# Reshaping a nanobody against a winged helix-turn-helix regulator

Our starting design is a 115-residue nanobody that sits against the strands and loops of its target, a winged helix-turn-helix transcriptional regulator from candidate-phyla bacteria.

Target: MLLEKQIEKLQKKVRSEESGYPLMFSALGDNGRFAIFKLLTEHKDLCVTDISRILNVSVPAASHQLKVLETAGLVLRERMGQMICYCIKKDDPTVRVLLKMFK

Starting nanobody: QVQLQESGGGLVQAGGSLRLSCAASGSTSGVMGMTWYRQAPGKQREWVATMLSSGRLFYASSVEGRFTLSRDNAKNTVYLQMNSLKPEDTAVYYCNLRRRGESYWGQGTQVTVSS

A model of the two together, with the target as the first chain:
């Protein structure tokens, strides 16, 4: 059983904590998005059209899922002429920790 | 942190050939790819060709079969071999490099194809 002062300290800690993990886990908690993220950990030059063909989904559907991953801070979107390609956001410290789970 | 230098432009007769070079200096880790664009006077800049860092190649339909991308990794240089040139290929050609979400541009090289 915690003391009242210990409870108050923990209350302040919980209220003040900010983490990228909830958004990242929410984005990865879908079968399709998890598959896309795993592909991007394995291949560095995948474009939206590649992912559409690999997963046998429409380009708009693949693009939408990649946007969710981007908004969660997991991947970077790169326009390469007329192609839109994605890579893992490896410079992000939280993403680097998550990547250890895929080794 | 990345500098790009285009070269190889010039004046050539229709049906002729030119080879453009885009040399990159500075930090090249994390490069996603390199793209050639061109801009004719009074027109919007248009995509020509892209090489991804993996070596995958993509071409605009207007140049496919005539233009060829290649690279020399030792020199950090990408080449655009332009064959069967047409007057409509006349433009300033720019190289663009994407690295870690950032875009780097060269100053451009003029290509003029006379009829």
């Amino acid at each position: 059983m915690l003391l009242e002062k210990q409870i108050e300290k923990l209350q302040k800690k919980v209220r003040s904590e900010e983490s990228g993990y909830p958004l990242m886990f929410s984005a990865l908690g879908d079968n399709g998005r998890f598959a896309i993220f795993k592909l991007l950990t394995e291949h560095k030059d995948l474009c939206v059209t590649d992912i559409s063909r690999i997963l046998n989904v429409s380009v708009p559907a693949a693009s939408h899922q990649l946007k969710v991953l981007e908004t969660a801070g997991l991947v970077l979107r790169e326009r390469m002429g007329q192609m839109i390609c994605y890579c893992i956001k490896k410079d992000d410290p939280t993403v680097r920790v998550l990547l250890k789970m895929f080794k | 942190q990345v500098q790009l230098q285009e070269s190889g432009g010039g004046l050539v007769q229709a049906g002729g050939s030119l080879r453009l070079s885009c040399a990159a200096s500075g930090s090249t880790s994390g490069v996603m790819g390199m793209t050639w664009y061109r801009q004719a006077p009074g027109k919007q800049r248009e995509w020509v060709a892209t090489m991804l860092s993996s070596g995958r190649l993509f071409y605009a339909s207007s140049v496919e079969g005539r233009f060829t991308l290649s690279r020399d990794n030792a020199k950090n240089t990408v080449y655009l071999q332009m064959n069967s040139l047409k007057p409509e290929d006349t433009a300033v050609y720019y190289c663009n490099l994407r690295r870690r979400g950032e875009s780097y541009w060269g100053q451009g090289t003029q290509v003029t194809v006379s009829s």

Nothing here has been made or tested: every structure and binding effect is a prediction. Numbering is sequential along each chain, rather than by an antibody scheme.

The binder's Met32, Thr50, Leu52 and Arg98 gather around target Met80, while framework Tyr37 and Trp47 meet target Gly81. In CDR2, Ser54 and Arg56 hydrogen-bond to target Asp45. In CDR3, Arg98 and the Gly101 backbone engage target Glu78, and Arg100 pairs with target Asp91.

Each variant mutates the binder and is compared with the baseline, the best design so far.

## Isoleucine in place of Ser54, serine in place of Arg100

Suppose we can only afford variants predicted to improve binding. Does this qualify? It doesn't; predicted binding falls sharply, and no reliable pose emerges. Isoleucine cannot replace Ser54's hydrogen bond to target Asp45, nor serine Arg100's salt bridge to target Asp91. Either loss could matter.

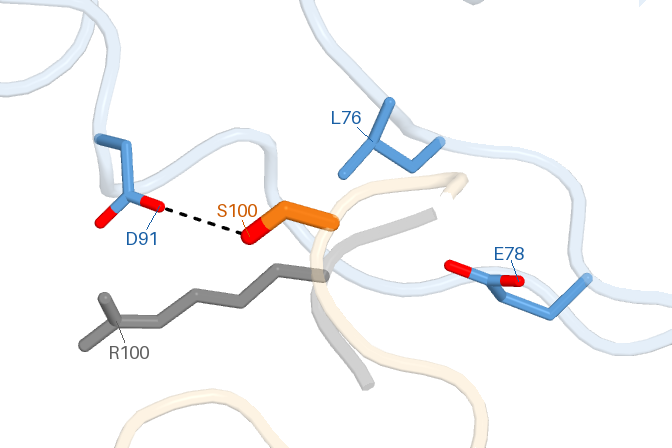
Serine in place of Arg100 near target Leu76, Glu78 and Asp91, with the old side chain gray, the new orange and target residues blue. These views use one predicted model apiece and draw its polar contacts as dashes; the description keeps to bonds found in a majority of the models.

## Aspartate in place of Gly30, phenylalanine in place of Leu52, threonine in place of Arg98

What is the net effect on predicted binding? A gain. Asp30 in CDR1 adds a salt bridge to target Lys90. Phe52 keeps leucine's contacts with target Asp45 and Met80, and its broader ring also reaches Cys47, Met83 and Cys85, a largely nonpolar patch. Thr98 gives up the salt bridge to target Glu78 but packs against it. We cannot apportion credit, and all three enter the baseline.

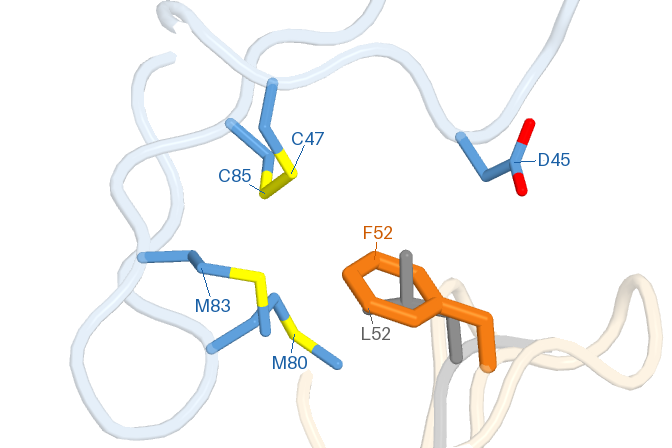
Phenylalanine in place of Leu52, with target Asp45, Cys47, Met80, Met83 and Cys85.

## Asparagine in place of Thr35, valine in place of Thr50, arginine in place of Phe52

Is this predicted to enhance affinity, reduce it or leave it alone? Reduce it, greatly. Arg52 gains a salt bridge to target Asp45 but abandons Cys47, Met83 and Cys85, while binder Asn35 and Val50 only graze target Met80. Trading nonpolar coverage for charge may be the cost.

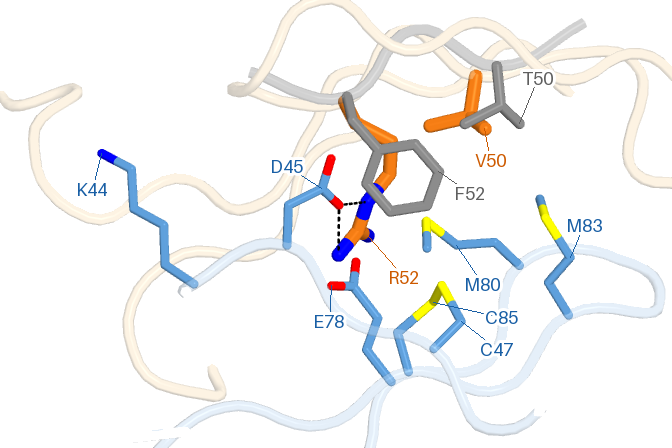
Arginine in place of Phe52 and valine in place of Thr50, near target Asp45, Met80 and Met83.

## Lysine in place of Arg56, asparagine in place of Arg100, lysine in place of Gly101

Does this set earn a place in our budget? No; modelled binding drops steeply. Lys56 keeps arginine's charge but loses its salt bridges to target Asp45 and Asp50. Asn100 exchanges the bridge to target Asp91 for packing on Leu76, and position 101 loses its backbone hydrogen bond to target Glu78.

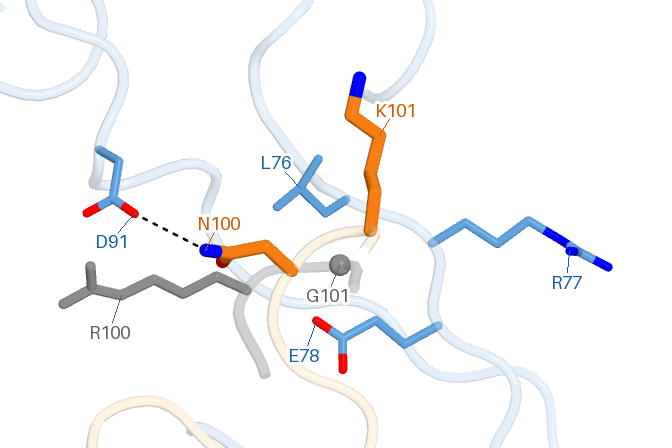
Asparagine in place of Arg100 and lysine in place of Gly101, near target Leu76, Glu78 and Asp91.

## Lysine in place of Gly101

What does this mutation do alone? It brings a large predicted loss. The backbone bond to target Glu78 goes, as does Thr98's packing on target Glu78 and Met80. Glycine may allow a backbone shape or close approach that lysine hinders.

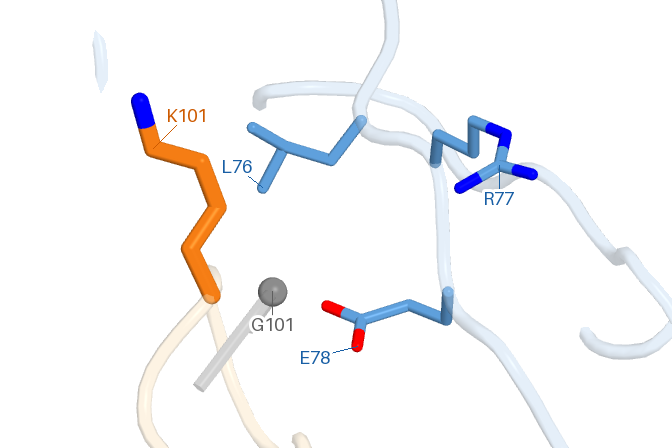
Lysine in place of Gly101, with target Leu76, Arg77 and Glu78.

## Glutamine in place of Thr35, glutamine in place of Arg100

Enhancing, reducing or neutral for predicted affinity? Enhancing. Where Thr35 hardly reached, Gln35 packs on target Met80 and hydrogen-bonds to the backbone of Arg79 and Gly81. Gln100 surrenders the bridge to target Asp91 but packs on Leu76, bonds to the backbone of Ile88 and Lys90, and uses its own backbone to engage Glu78. Long, neutral amides seem suited to this exposed target backbone. Both join the baseline.

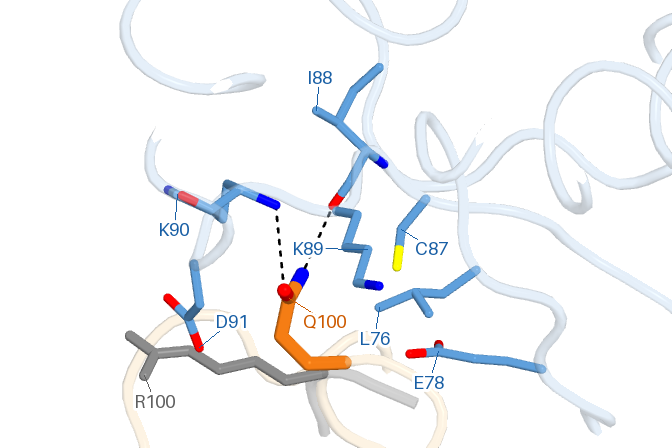
Glutamine in place of Arg100, with target Leu76, Glu78, Ile88, Lys90 and Asp91.

## Tryptophan in place of Asp30, glutamate in place of Met32, asparagine in place of Gly101

Would we spend on this one? No; predicted binding is far weaker, with no dependable placement. Tryptophan cannot form Asp30's bridge to target Lys90, Glu32 would bring negative charge where methionine packed against target Glu78, and the CDR3 glycine is gone. Any of these could contribute.

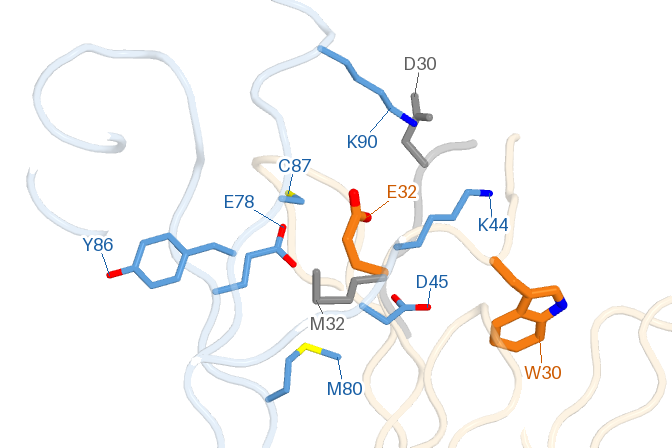
Glutamate in place of Met32 and tryptophan in place of Asp30, near target Glu78, Met80 and Lys90.

## Leucine in place of Met32, aspartate in place of Thr50

Where does this pair leave predicted binding? Far lower, and the pose is uncertain. Both original residues packed on target Met80. Aspartate would put a charge against that nonpolar side chain, and branched leucine may fit differently from methionine.

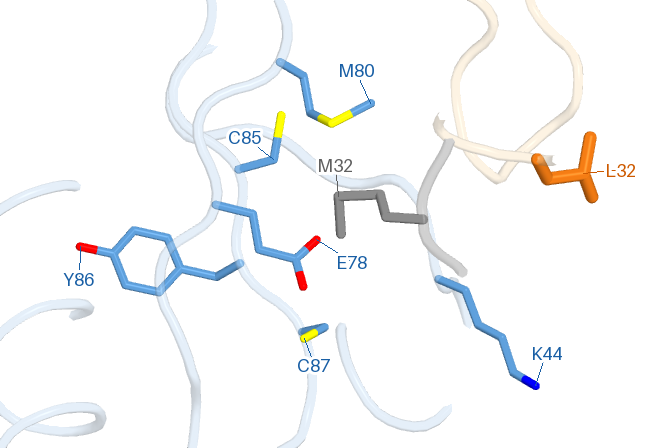
Leucine in place of Met32, laid onto the baseline pose near target Glu78, Met80 and Cys85.

## Serine in place of Thr50, lysine in place of Arg99, phenylalanine in place of Gly101

How should we classify these seemingly modest changes alongside one bulky one? As strongly affinity-reducing in the model, which finds no convincing complex. They disturb Thr50's packing on target Met80, Arg99's bridge to target Asp91 and Gly101's bond to target Glu78. Replacing glycine is a plausible suspect, given the lysine result.

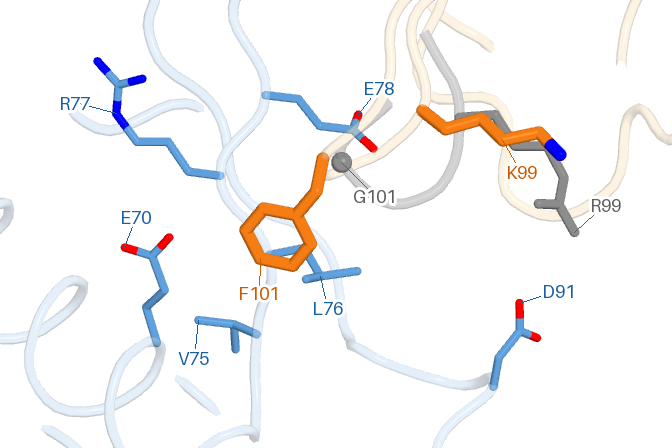
Phenylalanine in place of Gly101 and lysine in place of Arg99, laid onto the baseline pose near target Leu76, Glu78 and Asp91.

## Arginine in place of Asp30

Does reversing this charge merit our budget? It doesn't; predicted binding is about flat. Arg30 still packs on target Lys90, but its salt bridge now goes to neighbouring Asp91. The target apparently offers a partner for either charge. We keep aspartate.

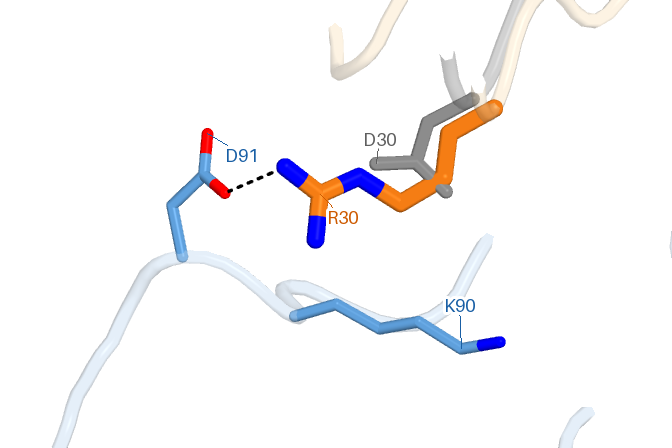
Arginine in place of Asp30, with target Lys90 and Asp91.

## Tyrosine in place of Gly101

What is the net result here? A large loss in computed binding. The ring packs on target Leu76 and Lys89, but the backbone bond to Glu78 disappears, along with Gln100's bonds to target Glu78 and Lys90. The new packing apparently cannot repay the disturbance to CDR3.

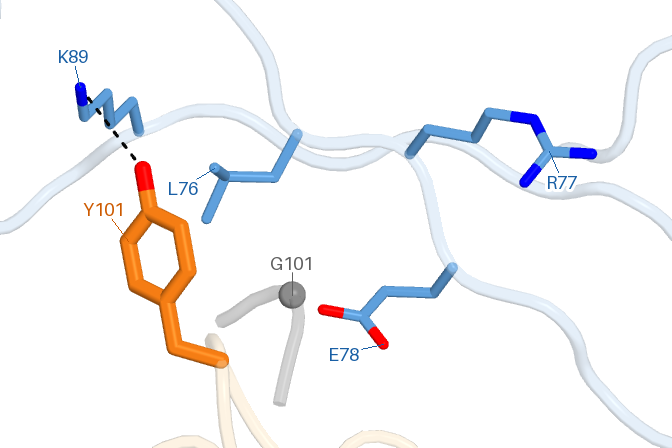
Tyrosine in place of Gly101, with target Leu76, Glu78 and Lys89.

## Aspartate in place of Gly33, isoleucine in place of Thr50

Does predicted affinity rise, fall or hold? It falls a long way, leaving no trustworthy pose. Gly33 brushed target Met80 and Thr50 packed against it. Both replacements are larger, so crowding is possible.

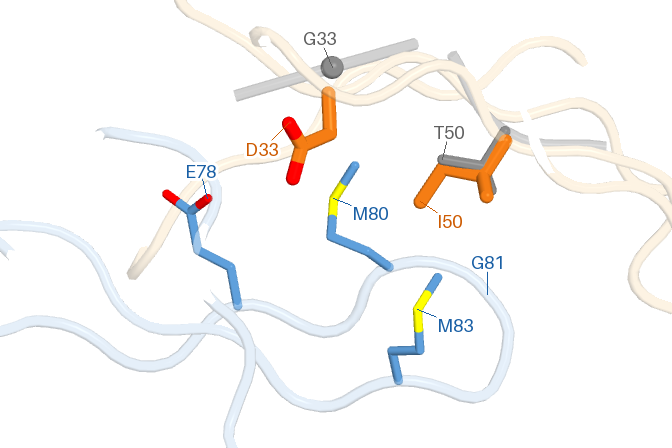
Isoleucine in place of Thr50 and aspartate in place of Gly33, laid onto the baseline pose near target Met80 and Gly81.

## Arginine in place of Met32, serine in place of Thr98, arginine in place of Gln100

Is this trio worth paying for? No; predicted binding hardly moves, so the baseline stands. Arg32 keeps methionine's packing, adds a bridge to target Glu78 and bonds to the backbone of Lys44 and Tyr86. Ser98 trades packing on target Met80 for a hydrogen bond to Glu78. Arg100 regains target Asp91, but loses glutamine's hydrogen bonds and nears positively charged Lys90. CDR2 also loses contacts with target Asp45. Gains and losses seem to cancel.

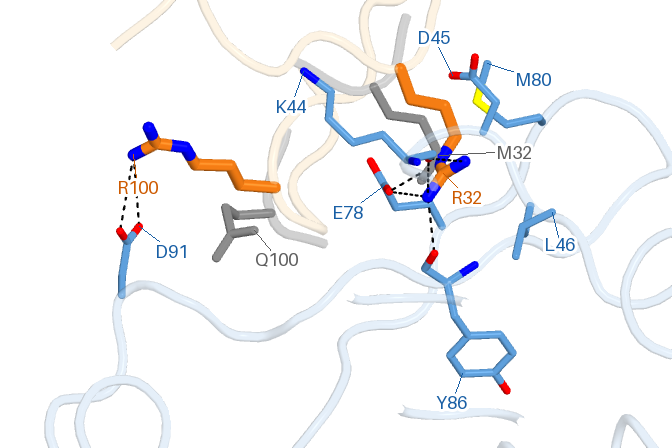
Arginine in place of both Met32 and Gln100, near target Lys44, Glu78, Tyr86 and Asp91.

## Threonine in place of Met32

What does this do on balance? It gives a net gain in predicted binding. Threonine lets go of target Cys85, but keeps packing on Glu78 and Met80 and adds a hydrogen bond to Glu78. Binder Thr98 also regains contact with that glutamate. A compact side chain with both hydroxyl and methyl groups seems to suit this mixed surface. Thr32 enters the baseline.

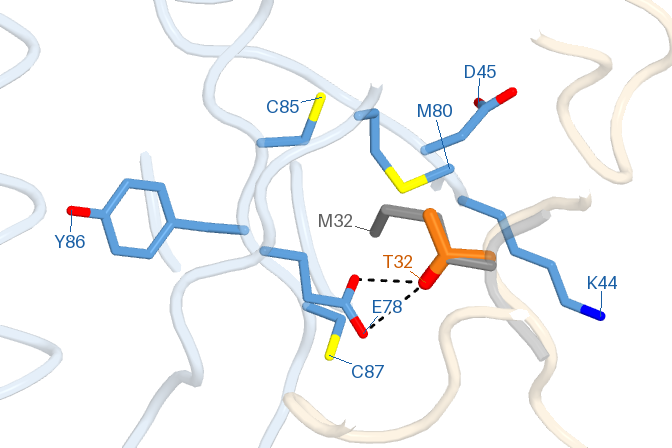
Threonine in place of Met32, with target Glu78, Met80 and Cys85.

## Glutamine in place of Arg56, histidine in place of Thr98, tryptophan in place of Gln100

Which affinity category do we expect? Reducing, by a wide margin, with no settled pose. Gln56 cannot form arginine's bridges to target Asp45 and Asp50. Rings also replace Thr98, against target Glu78 and Met80, and Gln100, whose amide bonded to the target's backbone. The effects cannot be separated.

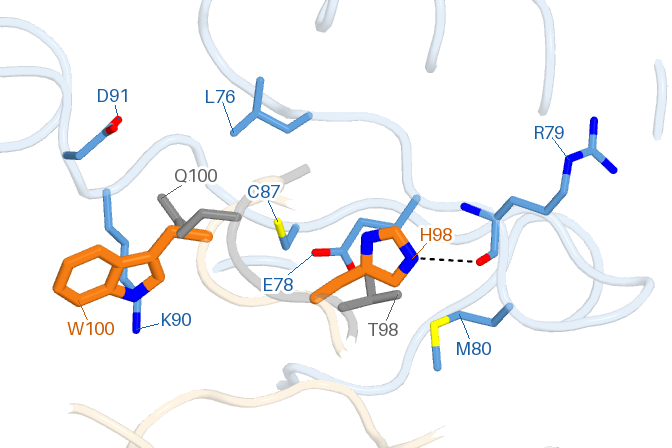
Tryptophan in place of Gln100 and histidine in place of Thr98, near target Glu78, Met80 and Lys90.

## Leucine in place of Thr32

Does leucine make the cut? It doesn't; modelled binding drops heavily. It packs on target Asp45, Glu78 and Met80, but cannot supply threonine's hydrogen bond, and a new bridge from binder Asp30 to target Lys44 does not compensate. Since methionine also lacked that bond, leucine's shape may matter too.

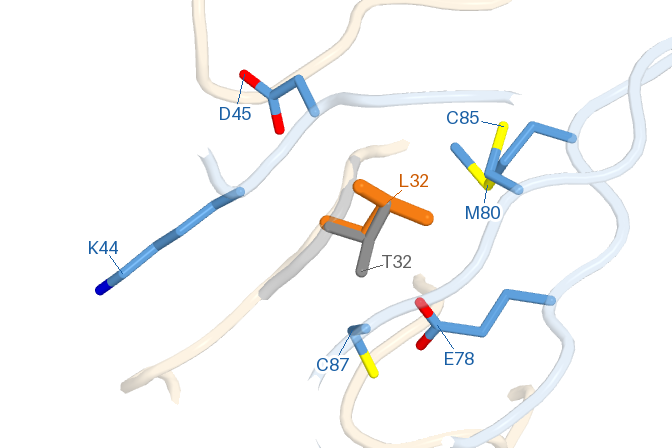
Leucine in place of Thr32, with target Asp45, Glu78 and Met80.

## Leucine in place of Gly33

What follows for predicted binding? A large net loss, and the binder cannot be placed reliably. Glycine's faint contact with target Met80 explains little. Together with the aspartate variant, this suggests little room for a side chain here.

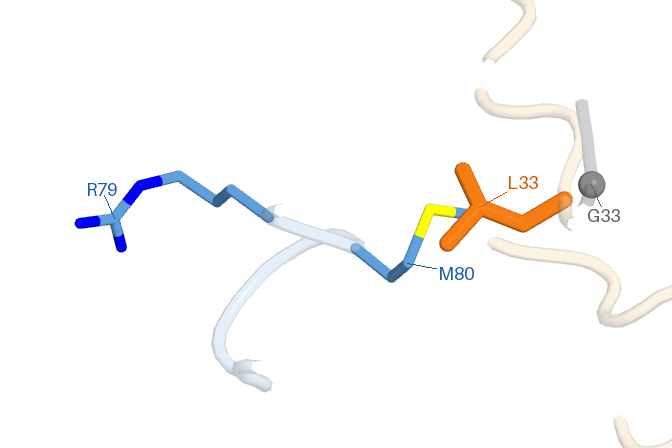
Leucine in place of Gly33, laid onto the baseline pose near target Arg79 and Met80.

## Lysine in place of Phe58, leucine in place of Thr98, histidine in place of Gln100

Enhancing, reducing or neutral in the model? Strongly reducing, with no credible pose. Lysine replaces a CDR2 ring that packed on target Met83, leucine adds bulk beside target Glu78, and histidine may not reproduce glutamine's bonds to target Ile88 and Lys90. None is individually implicated.

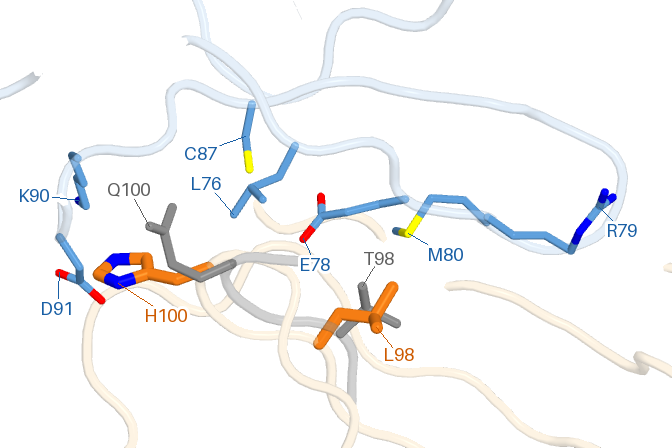
Histidine in place of Gln100 and leucine in place of Thr98, near target Glu78, Met80 and Lys90.

## Proline in place of Gly33, serine in place of Arg99, glutamine in place of Gly101

Can we justify spending on this set? No; predicted binding falls far, and the pose is unresolved. Arg99 only skims target Glu78 and Asp91 in this baseline. The likelier culprits are the lost glycines, beside target Met80 and Glu78, since replacing either alone has already proved costly.

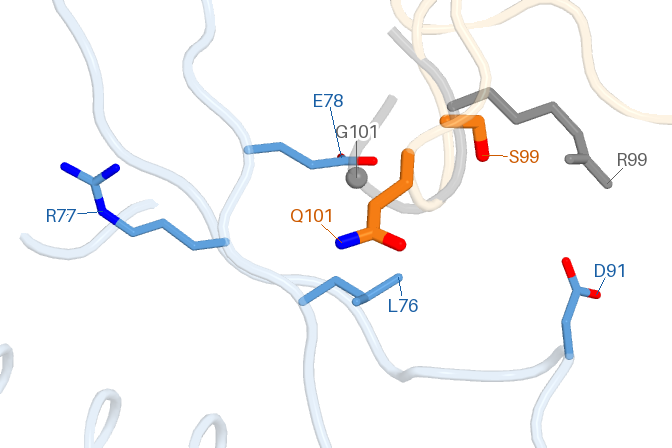
Glutamine in place of Gly101 and serine in place of Arg99, near target Leu76, Glu78 and Asp91.

## What this target wants from a binder

The best design carries Asp30, Thr32, Gln35, Phe52, Thr98 and Gln100. It is predicted to bind far better than the start, with a confidently modelled interface.

Final nanobody: QVQLQESGGGLVQAGGSLRLSCAASGSTSDVTGMQWYRQAPGKQREWVATMFSSGRLFYASSVEGRFTLSRDNAKNTVYLQMNSLKPEDTAVYYCNLTRQGESYWGQGTQVTVSS

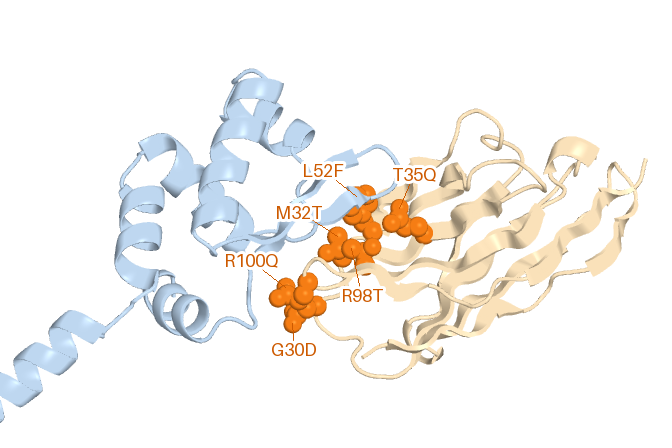
The whole final complex, target pale blue and binder pale orange, with side chains that differ from the start as orange spheres.

The predictions favor nonpolar cover for target Met80, Met83 and the nearby cysteines, supplied by binder Phe52 and Phe58, with Trp47 against target Gly81 and Gln82. Around this patch they favor well-placed polar groups: compact threonines at binder 32 and 98 beside target Glu78, glutamines at 35 and 100 reaching the target's backbone, and Ser54 and Arg56 at target Asp45. Binder position 30 accepts either charge.

The clearest warnings, from single mutations, are against replacing Gly33 or Gly101, or putting leucine at 32. Combined mutations also counsel caution about altering Thr50, putting charge at 52 or removing Arg56. Throughout, the predictions favor a close fit and backbone hydrogen bonds over simply adding bulk or salt bridges.